# Fitting a minibinder to an anti-sigma factor antagonist

How do you cover a surface that mixes oily side chains with charged ones? Burying hydrocarbon is generally favorable, but polar groups pulled out of water need new partners. That is the problem posed by this site on an anti-sigma factor antagonist from Candidatus Glassbacteria.

Target: MTITTHEIDDIAVAEVKGQINFQNTQTLKDLFCELEAKNHKAIVVDLKETEYIDGFGLSVLVNISRNVYKGGGRLSLTSLNRELQRIFSKTKLDRWFDIYETQEEACRSLLKNRSKAAKTA

Starting binder, with three helices: PLSPLEALEARLDRLFEMKDEFLAEARRRGAKDPRTIEEFYRKDPEFARKLRRMNEDFFEEVDNQ

Backbone model:
């Protein structure tokens, strides 16, 4: 599993390549601890090159998303392939996550939500 | 009764907790490095079998809903 990160404005984008499974979930958790330490509140996880995810991967991804929301942040997923779409549909996690087709759509939604939250505060 | 999403979250929470228990057990048996933990499970067929079964049980529960 390889993860590359970059920023679009204040949005952290993590591009995950390979599989997310028991053997590598700790690497994913460590990355998100680092992003939290750097105070990134808007996060996009790009799964365009992610081939597969198992139950342990799903459990960790859900845990990460909850921690981001708990810290006042937001997390979106993008570019799920057919296999991932099947897994997320089967588990109903397609209803649990904010999922977009592209990084641009995810970023646009995160920026819109940030502006909306600021107005209600 | 739990909603479908609440039931899903409970199943995932159990899987996450069991993963943490496996990591804690590996640390008790001398694994101190995340990469060592991964190799530890790869070389221990009993733990590998339990992990595989837990993953299969998770998806079986999903399929039976």
């Amino acid at each position: 599993m390889t993860i590359t990160t970059h920023e679009i404005d204040d949005i952290a984008v993590a591009e995950v390549k390979g599989q997310i499974n028991f053997q590598n979930t700790q690497t994913l958790k460590d990355l998100f601890c680092e992003l939290e330490a750097k105070n990134h509140k808007a996060i996009v996880v790009d799964l365009k090159e992610t081939e597969y995810i198992d139950g342990f991967g799903l459990s960790v991804l859900v845990n990460i998303s909850r921690n981001v929301y708990k810290g006042g942040g937001r997390l979106s997923l993008t570019s799920l392939n057919r296999e991932l779409q099947r897994i997320f549909s089967k588990t109903k996690l397609d209803r649990w996550f904010d999922i977009y087709e592209t990084q641009e759509e995810a970023c646009r939604s995160l920026l819109k939500n940030r502006s909306k939250a600021a107005k209600t505060a | 009764p739990l909603s479908p999403l609440e039931a899903l979250e409970a199943r995932l929470d159990r899987l996450f907790e069991m993963k943490d228990e496996f990591l804690a057990e590996a640390r008790r048996r001398g694994a101190k490095d995340p990469r060592t933990i991964e190799e530890f499970y790869r070389k221990d067929p009993e733990f590998a079998r339990k992990l595989r079964r837990m993953n299969e049980d998770f998806f079986e529960e999903v399929d039976n809903q």

Nothing here is measured: every structure and every effect on binding comes from computation. Each round edits the best binder so far, called the template.

## Round 1: Lys19 to Arg

Problem: Binder Lys19, in helix 1, lies against target Phe22, Phe56 and Val60. How should Arg compare?

Solution: Binding likely improves, and the edit enters the template. Arg keeps those contacts and hydrogen-bonds to target Thr25 and Gln26, which probably outweighs the nearby positive charge of target Lys29.

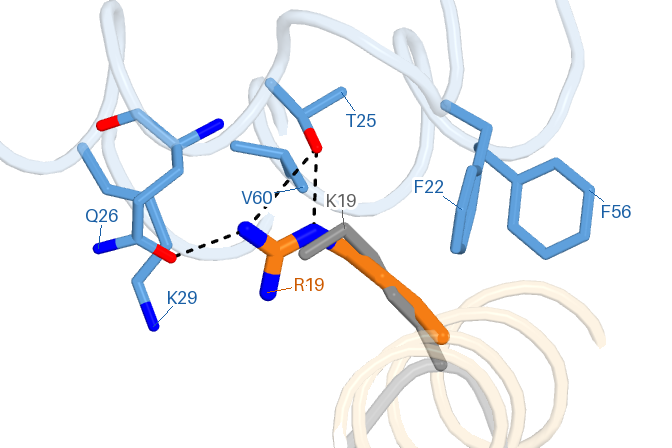
Lys19 to Arg near target Phe22, Thr25, Gln26, Lys29, Phe56 and Val60, with the old side chain gray, the new orange and target residues blue. The close-ups each come from a single predicted structure, whose polar contacts are dashed; some don't hold up in repeat predictions, and the text doesn't count them.

## Round 2: Phe22 to Leu

Problem: The binder's own Phe22, in helix 1, touches the target's Phe22. Is Leu good or bad for binding?

Solution: Neither, by prediction, so the template stands. Leu touches target Phe22 and Phe56, suggesting that this position needs no aromatic ring.

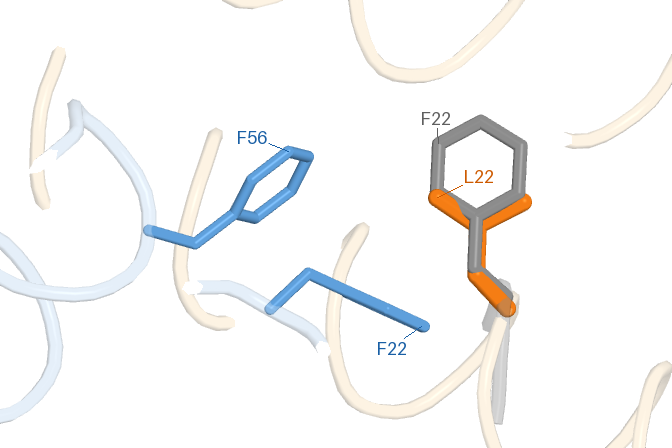
Binder Phe22 to Leu beside target Phe22 and Phe56.

## Round 3: Ile37 to Leu

Problem: Binder Ile37, in helix 2, only grazes target Phe22 and Gln23. Is Leu worth trying?

Solution: Probably, yes. A gain in binding is predicted, and the edit is kept. Leu settles against both residues, perhaps because branching farther from the backbone puts its bulk within reach.

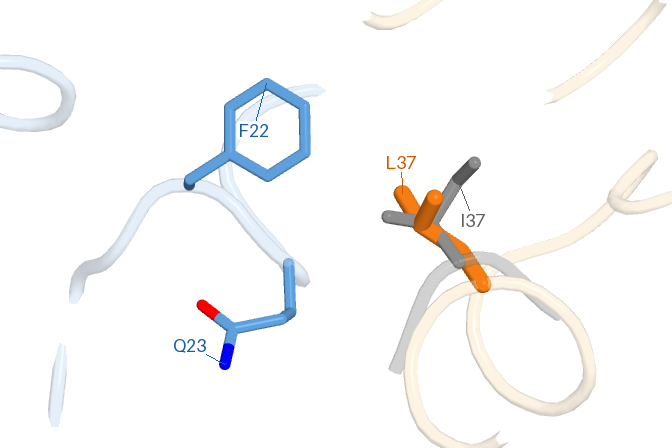
Ile37 to Leu beside target Phe22 and Gln23.

## Round 4: Phe59 to Val

Problem: Binder Phe59, in helix 3, rests on target Asp54, Gly55, Leu58 and Ile87. Does Val damage the interface?

Solution: Yes, predicted binding suffers greatly, and the template stays. The binder cannot be placed reliably, so its new contacts are unknown. Val is plausibly too short to fill the ring's space.

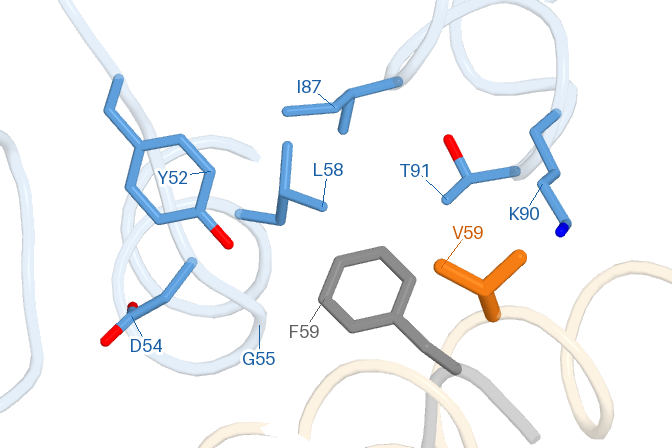
Phe59 to Val with target residues including Asp54, Gly55, Leu58 and Ile87.

## Round 5: Arg52 to Gln and Phe59 to Trp

Problem: In binder helix 3, Arg52 has no lasting target contact, while Phe59 covers the patch around target Gly55 and Leu58. With Gln and Trp, does binding increase, decrease or hold?

Solution: Predicted binding decreases sharply, and neither edit is kept. Gln52 also lacks a steady partner. Trp59 leaves target Gly55 and reaches Lys90 and Thr91, while binder Leu37 and Phe47 lose target Phe22. An oversized ring may shift the binder, but the two edits cannot be separated.

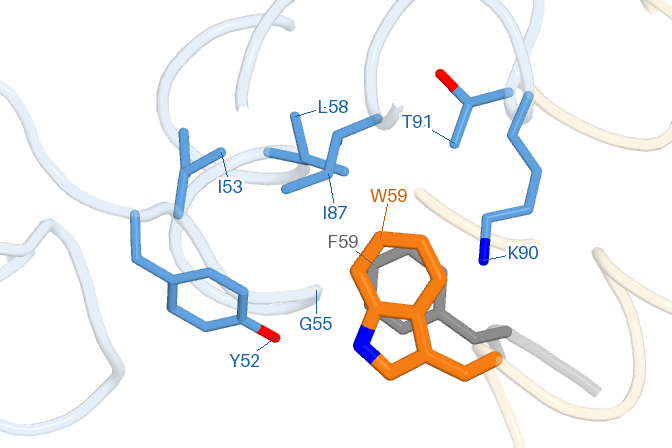
Phe59 to Trp with target residues including Gly55, Leu58, Ile87, Lys90 and Thr91.

## Round 6: Leu8 to Ala and Phe16 to Glu

Problem: In binder helix 1, Leu8 touches target Thr91 and Leu93, and Phe16 spans target Lys29, Ser59, Val60 and Asn63. How should Ala and Glu compare with the template?

Solution: Binding is likely much impaired, so both are dropped. Ala8 merely brushes target Lys92, and Glu16 skims Ser59, Asn63 and Arg66. Lost hydrophobic packing at either position could be responsible.

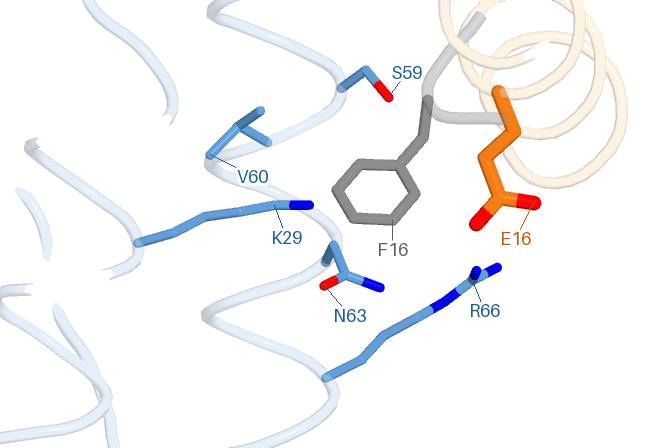
Phe16 to Glu near target Lys29, Ser59, Val60, Asn63 and Arg66.

## Round 7: Leu51 to Gly

Problem: Binder Leu51, in helix 3, sits against target Phe22 and Phe56. Is Gly good or bad here?

Solution: Very bad for predicted binding, and the template stays. Gly hardly reaches either ring, and binder Arg19, Phe22 and Leu23 lose target Phe22. Removing the side chain probably hollows out a hydrophobic cluster, and Gly may also loosen the helix.

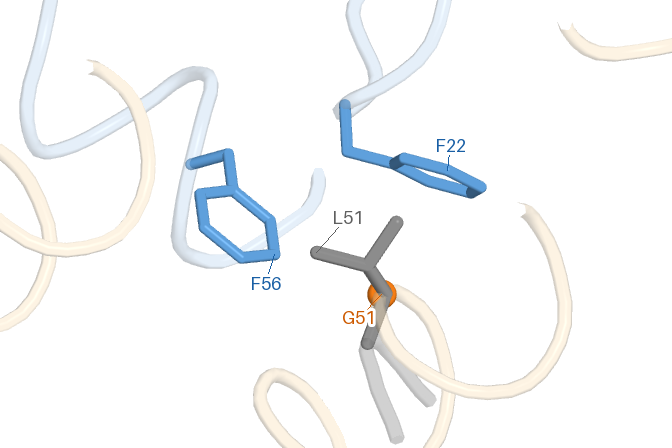
Leu51 to Gly beside target Phe22 and Phe56.

## Round 8: Val62 to Asn

Problem: Binder Val62, in helix 3, meets target Lys90 and Thr91. Is Asn worthwhile?

Solution: Probably not; binding is predicted to fall, so Val stays. Asn retains only target Thr91. A compact nonpolar group may suit the hydrocarbon stem of Lys90 better than an amide does.

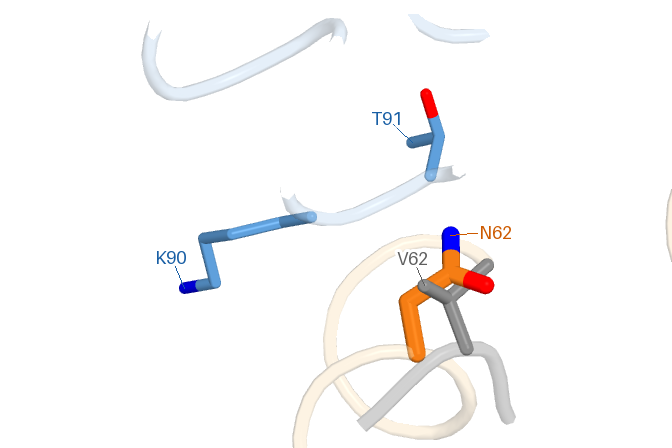
Val62 to Asn beside target Lys90 and Thr91.

## Round 9: Phe16 to Glu

Problem: Binder Phe16 covers target Lys29, Ser59, Val60 and Asn63. Does Glu alone harm the interface?

Solution: Yes, binding likely suffers badly, and Phe stays. Glu makes only glancing contact with target Ser59 and Asn63, and no salt bridge with Lys29. The ring's broad coverage appears essential. This edit could account for round 6, leaving the cost of Ala8 unknown.

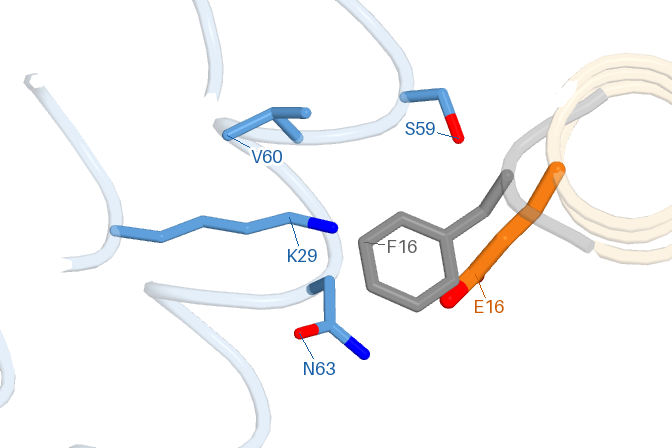
Phe16 to Glu near target Lys29, Ser59, Val60 and Asn63.

## Round 10: Phe47 to Met

Problem: Binder Phe47, in helix 3, touches target Phe22. With Met, is binding increased, decreased or unchanged?

Solution: Decreased, by prediction, so the edit is dropped. Met holds no steady target contact. It is hydrophobic, but probably lacks the shape needed to meet that ring.

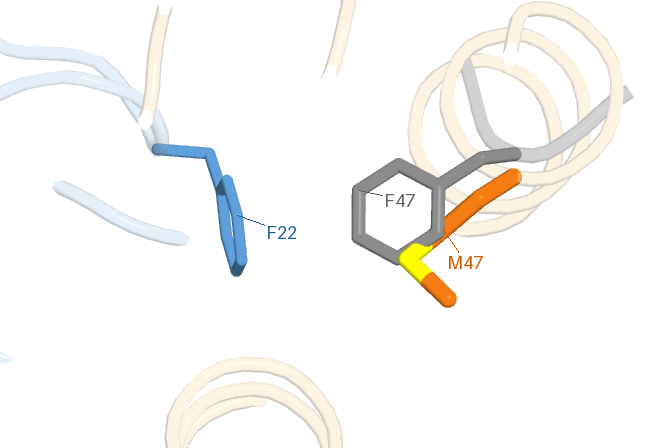
Phe47 to Met beside target Phe22.

## Round 11: Leu37 to Glu

Problem: Binder Leu37 lies against target Phe22 and Gln23. What should we expect from Glu?

Solution: Binding is likely far weaker, and the template keeps Leu. Glu finds no lasting partner, and binder Phe47 also loses target Phe22. A carboxylate presumably prefers water to this aromatic surface.

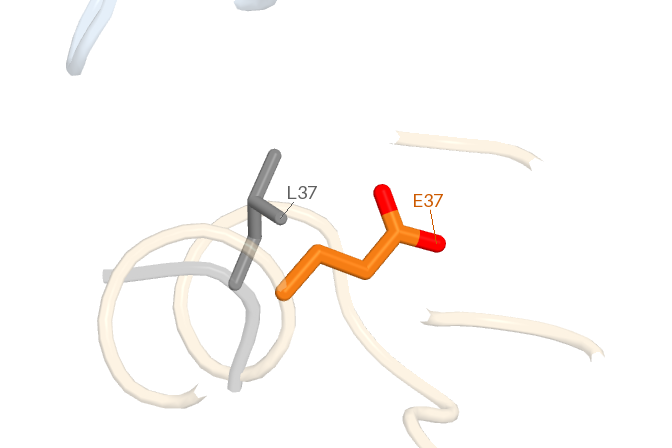
Leu37 to Glu, with the old binder laid onto the new pose and no target residue near enough to draw.

## Round 12: Glu9 to Leu and Met54 to Leu

Problem: Binder Glu9, in helix 1, forms a salt bridge with target Arg66 and a hydrogen bond to Trp96. Binder Met54, in helix 3, touches target Phe56. Is Leu at both positions good or bad?

Solution: Good for predicted binding, and both edits join the template. Leu9 trades the polar bonds for packing against target Val62 and Trp96, while Leu54 retains Phe56. Binder Pro4 gains target Lys92, and binder Leu5 shifts from target Trp96 to Arg95. Added hydrophobic burial may explain the gain, though neither edit can be credited alone.

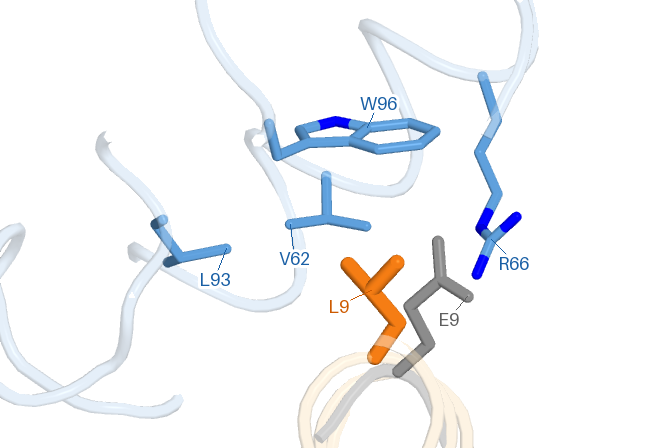
Glu9 to Leu near target Val62, Arg66, Leu93 and Trp96.

## Round 13: Phe47 to Leu

Problem: Binder Phe47 still rests against target Phe22. Is Leu worth a try?

Solution: Probably not; weaker binding is expected, and Phe stays. Like Met, Leu makes no lasting target contact, suggesting that the aromatic ring's reach or flat face matters.

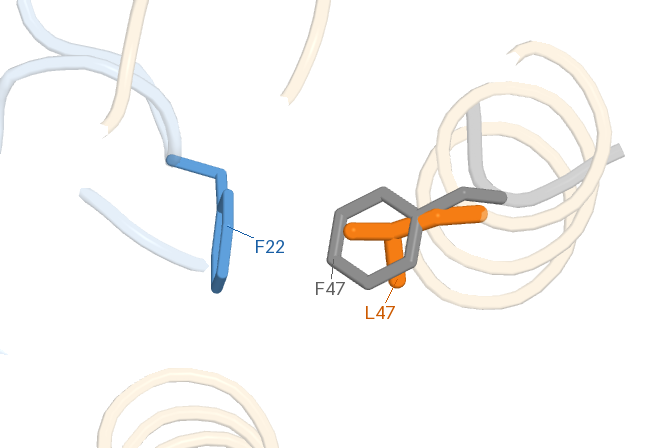
Phe47 to Leu beside target Phe22.

## Round 14: Leu51 to Gly

Problem: Binder Leu51 touches target Phe22 and Phe56, now with Leu54 nearby. Does Gly damage this template?

Solution: Yes, binding likely suffers, though less severely than in round 7, and Leu stays. Gly only grazes target Phe56, while binder Arg19, Leu23 and Leu37 lose target Phe22. Again, Leu51 seems to support the surrounding cluster.

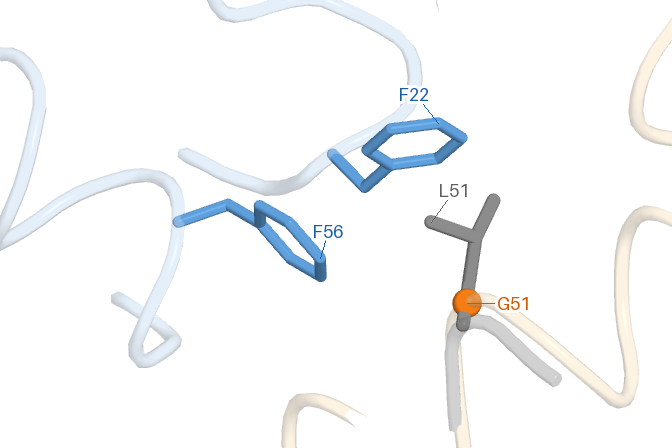
Leu51 to Gly near target Phe22 and Phe56.

## Round 15: Leu9 to Ala and Leu15 to Ile

Problem: In binder helix 1, Leu9 touches target Val62 and Trp96, and Leu15 touches target Gly55 and Phe56. With Ala and Ile, does binding rise, fall or hold?

Solution: It is predicted to fall steeply, so both edits are dropped. Ala9 keeps only target Trp96, and Ile15 exchanges Gly55 for Ser59. Binder Pro4 and Leu5 lose target Lys92 and Arg95. The helix's start may be less well seated, but this round alone cannot assign the loss.

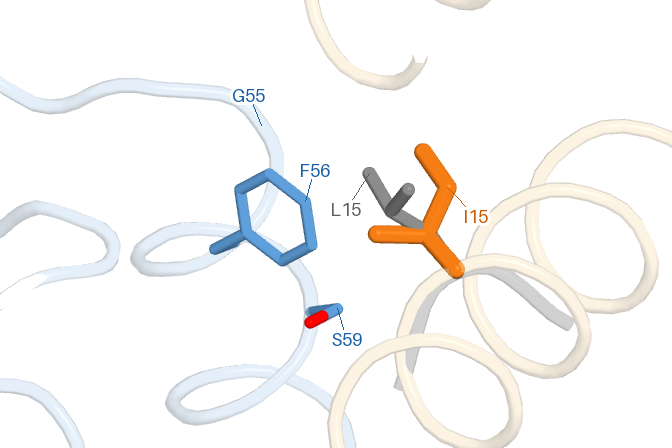
Leu15 to Ile near target Gly55, Phe56 and Ser59.

## Round 16: Leu15 to Ile

Problem: Binder Leu15 lies over target Gly55 and Phe56. How should Ile alone compare?

Solution: Binding is likely comparable, and the template is unchanged. Ile touches target Phe56 and Ser59, apparently a fair exchange. That points to Ala9 as the main cause of the loss in round 15, although the edits could interact.

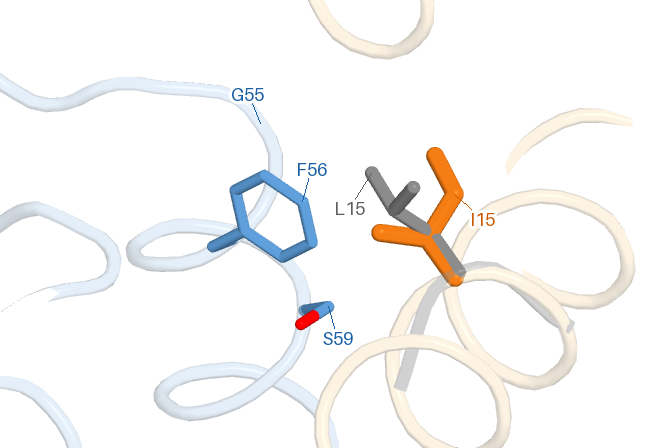
Leu15 to Ile beside target Gly55, Phe56 and Ser59.

## Round 17: Val62 to Phe

Problem: Binder Val62 nestles against target Lys90 and Thr91. Is Phe good or bad here?

Solution: Bad, by prediction, so Val stays. Phe keeps both contacts, but binder Pro4 and Leu5 lose target Lys92 and Arg95. The extra bulk may nudge the neighboring helix away.

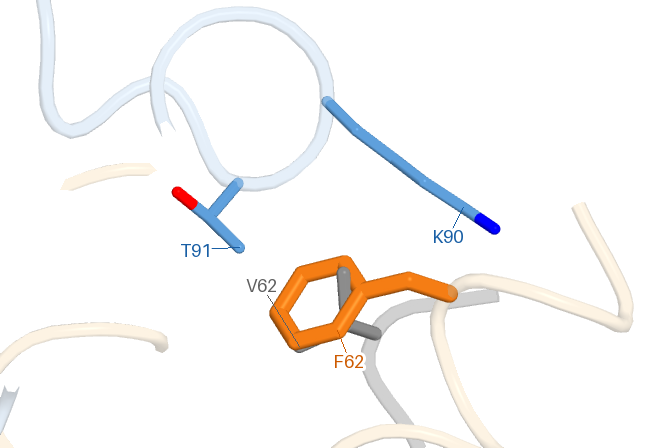
Val62 to Phe beside target Lys90 and Thr91.

## Round 18: Leu8 to Phe and Asp13 to Asn

Problem: In binder helix 1, Leu8 touches target Thr91 and Leu93, and Asp13 forms a salt bridge with target Arg66. Are Phe and Asn worthwhile?

Solution: Probably not; a large drop in binding is predicted, and neither is kept. Phe8 retains both partners, but neutral Asn13 scarcely meets target Arg66. Binder Pro4 loses target Lys92, and binder Phe58 loses target Thr91. The broken salt bridge, crowding by the ring, or both could be responsible.

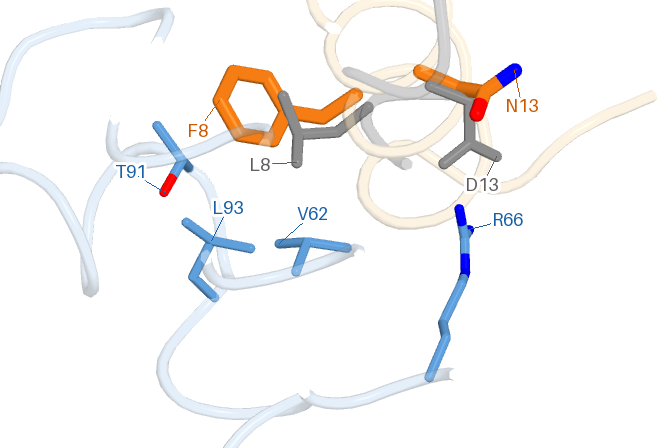
Leu8 to Phe and Asp13 to Asn near target Val62, Arg66, Thr91 and Leu93.

## What this target wants

The best design is the template from round 12, carrying Glu9 to Leu, Lys19 to Arg, Ile37 to Leu and Met54 to Leu. It is predicted to bind far better than the starting design, with a confidently modelled interface.

Final binder: PLSPLEALLARLDRLFEMRDEFLAEARRRGAKDPRTLEEFYRKDPEFARKLRRLNEDFFEEVDNQ

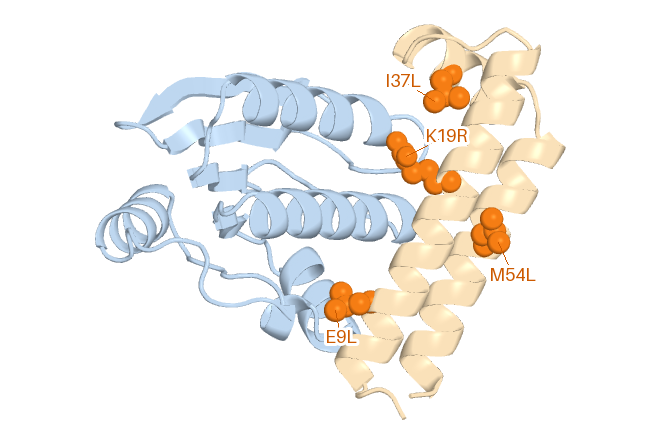
The final complex, with the target pale blue, the binder pale orange and the side chains that differ from the start as orange spheres.

The predictions favor a hydrophobic cluster around target Phe22 and Phe56, with Leu at binder positions 37 and 51 and Phe at 47. They also favor binder Phe16 over target Ser59 and Val60, Phe59 against target Leu58 and Ile87, and compact Val62 beside target Lys90. Binder Leu9 appears useful against target Val62 and Trp96, though it is never tested alone. Binder position 15 accepts Leu or Ile, and 22 accepts Phe or Leu.

Among polar residues, the predictions favor binder Arg19, which hydrogen-bonds to target Thr25 and Gln26. The design also retains salt bridges from binder Asp13 to target Arg66 and binder Asp63 to target Lys90, whose separate worth is unknown.

In the binder, the predictions argue against Glu at 16 or 37, Gly at 51, Val at 59, Met or Leu at 47, and Asn or Phe at 62. Hydrophobic character alone seems insufficient: each side chain must also fit its patch of the target.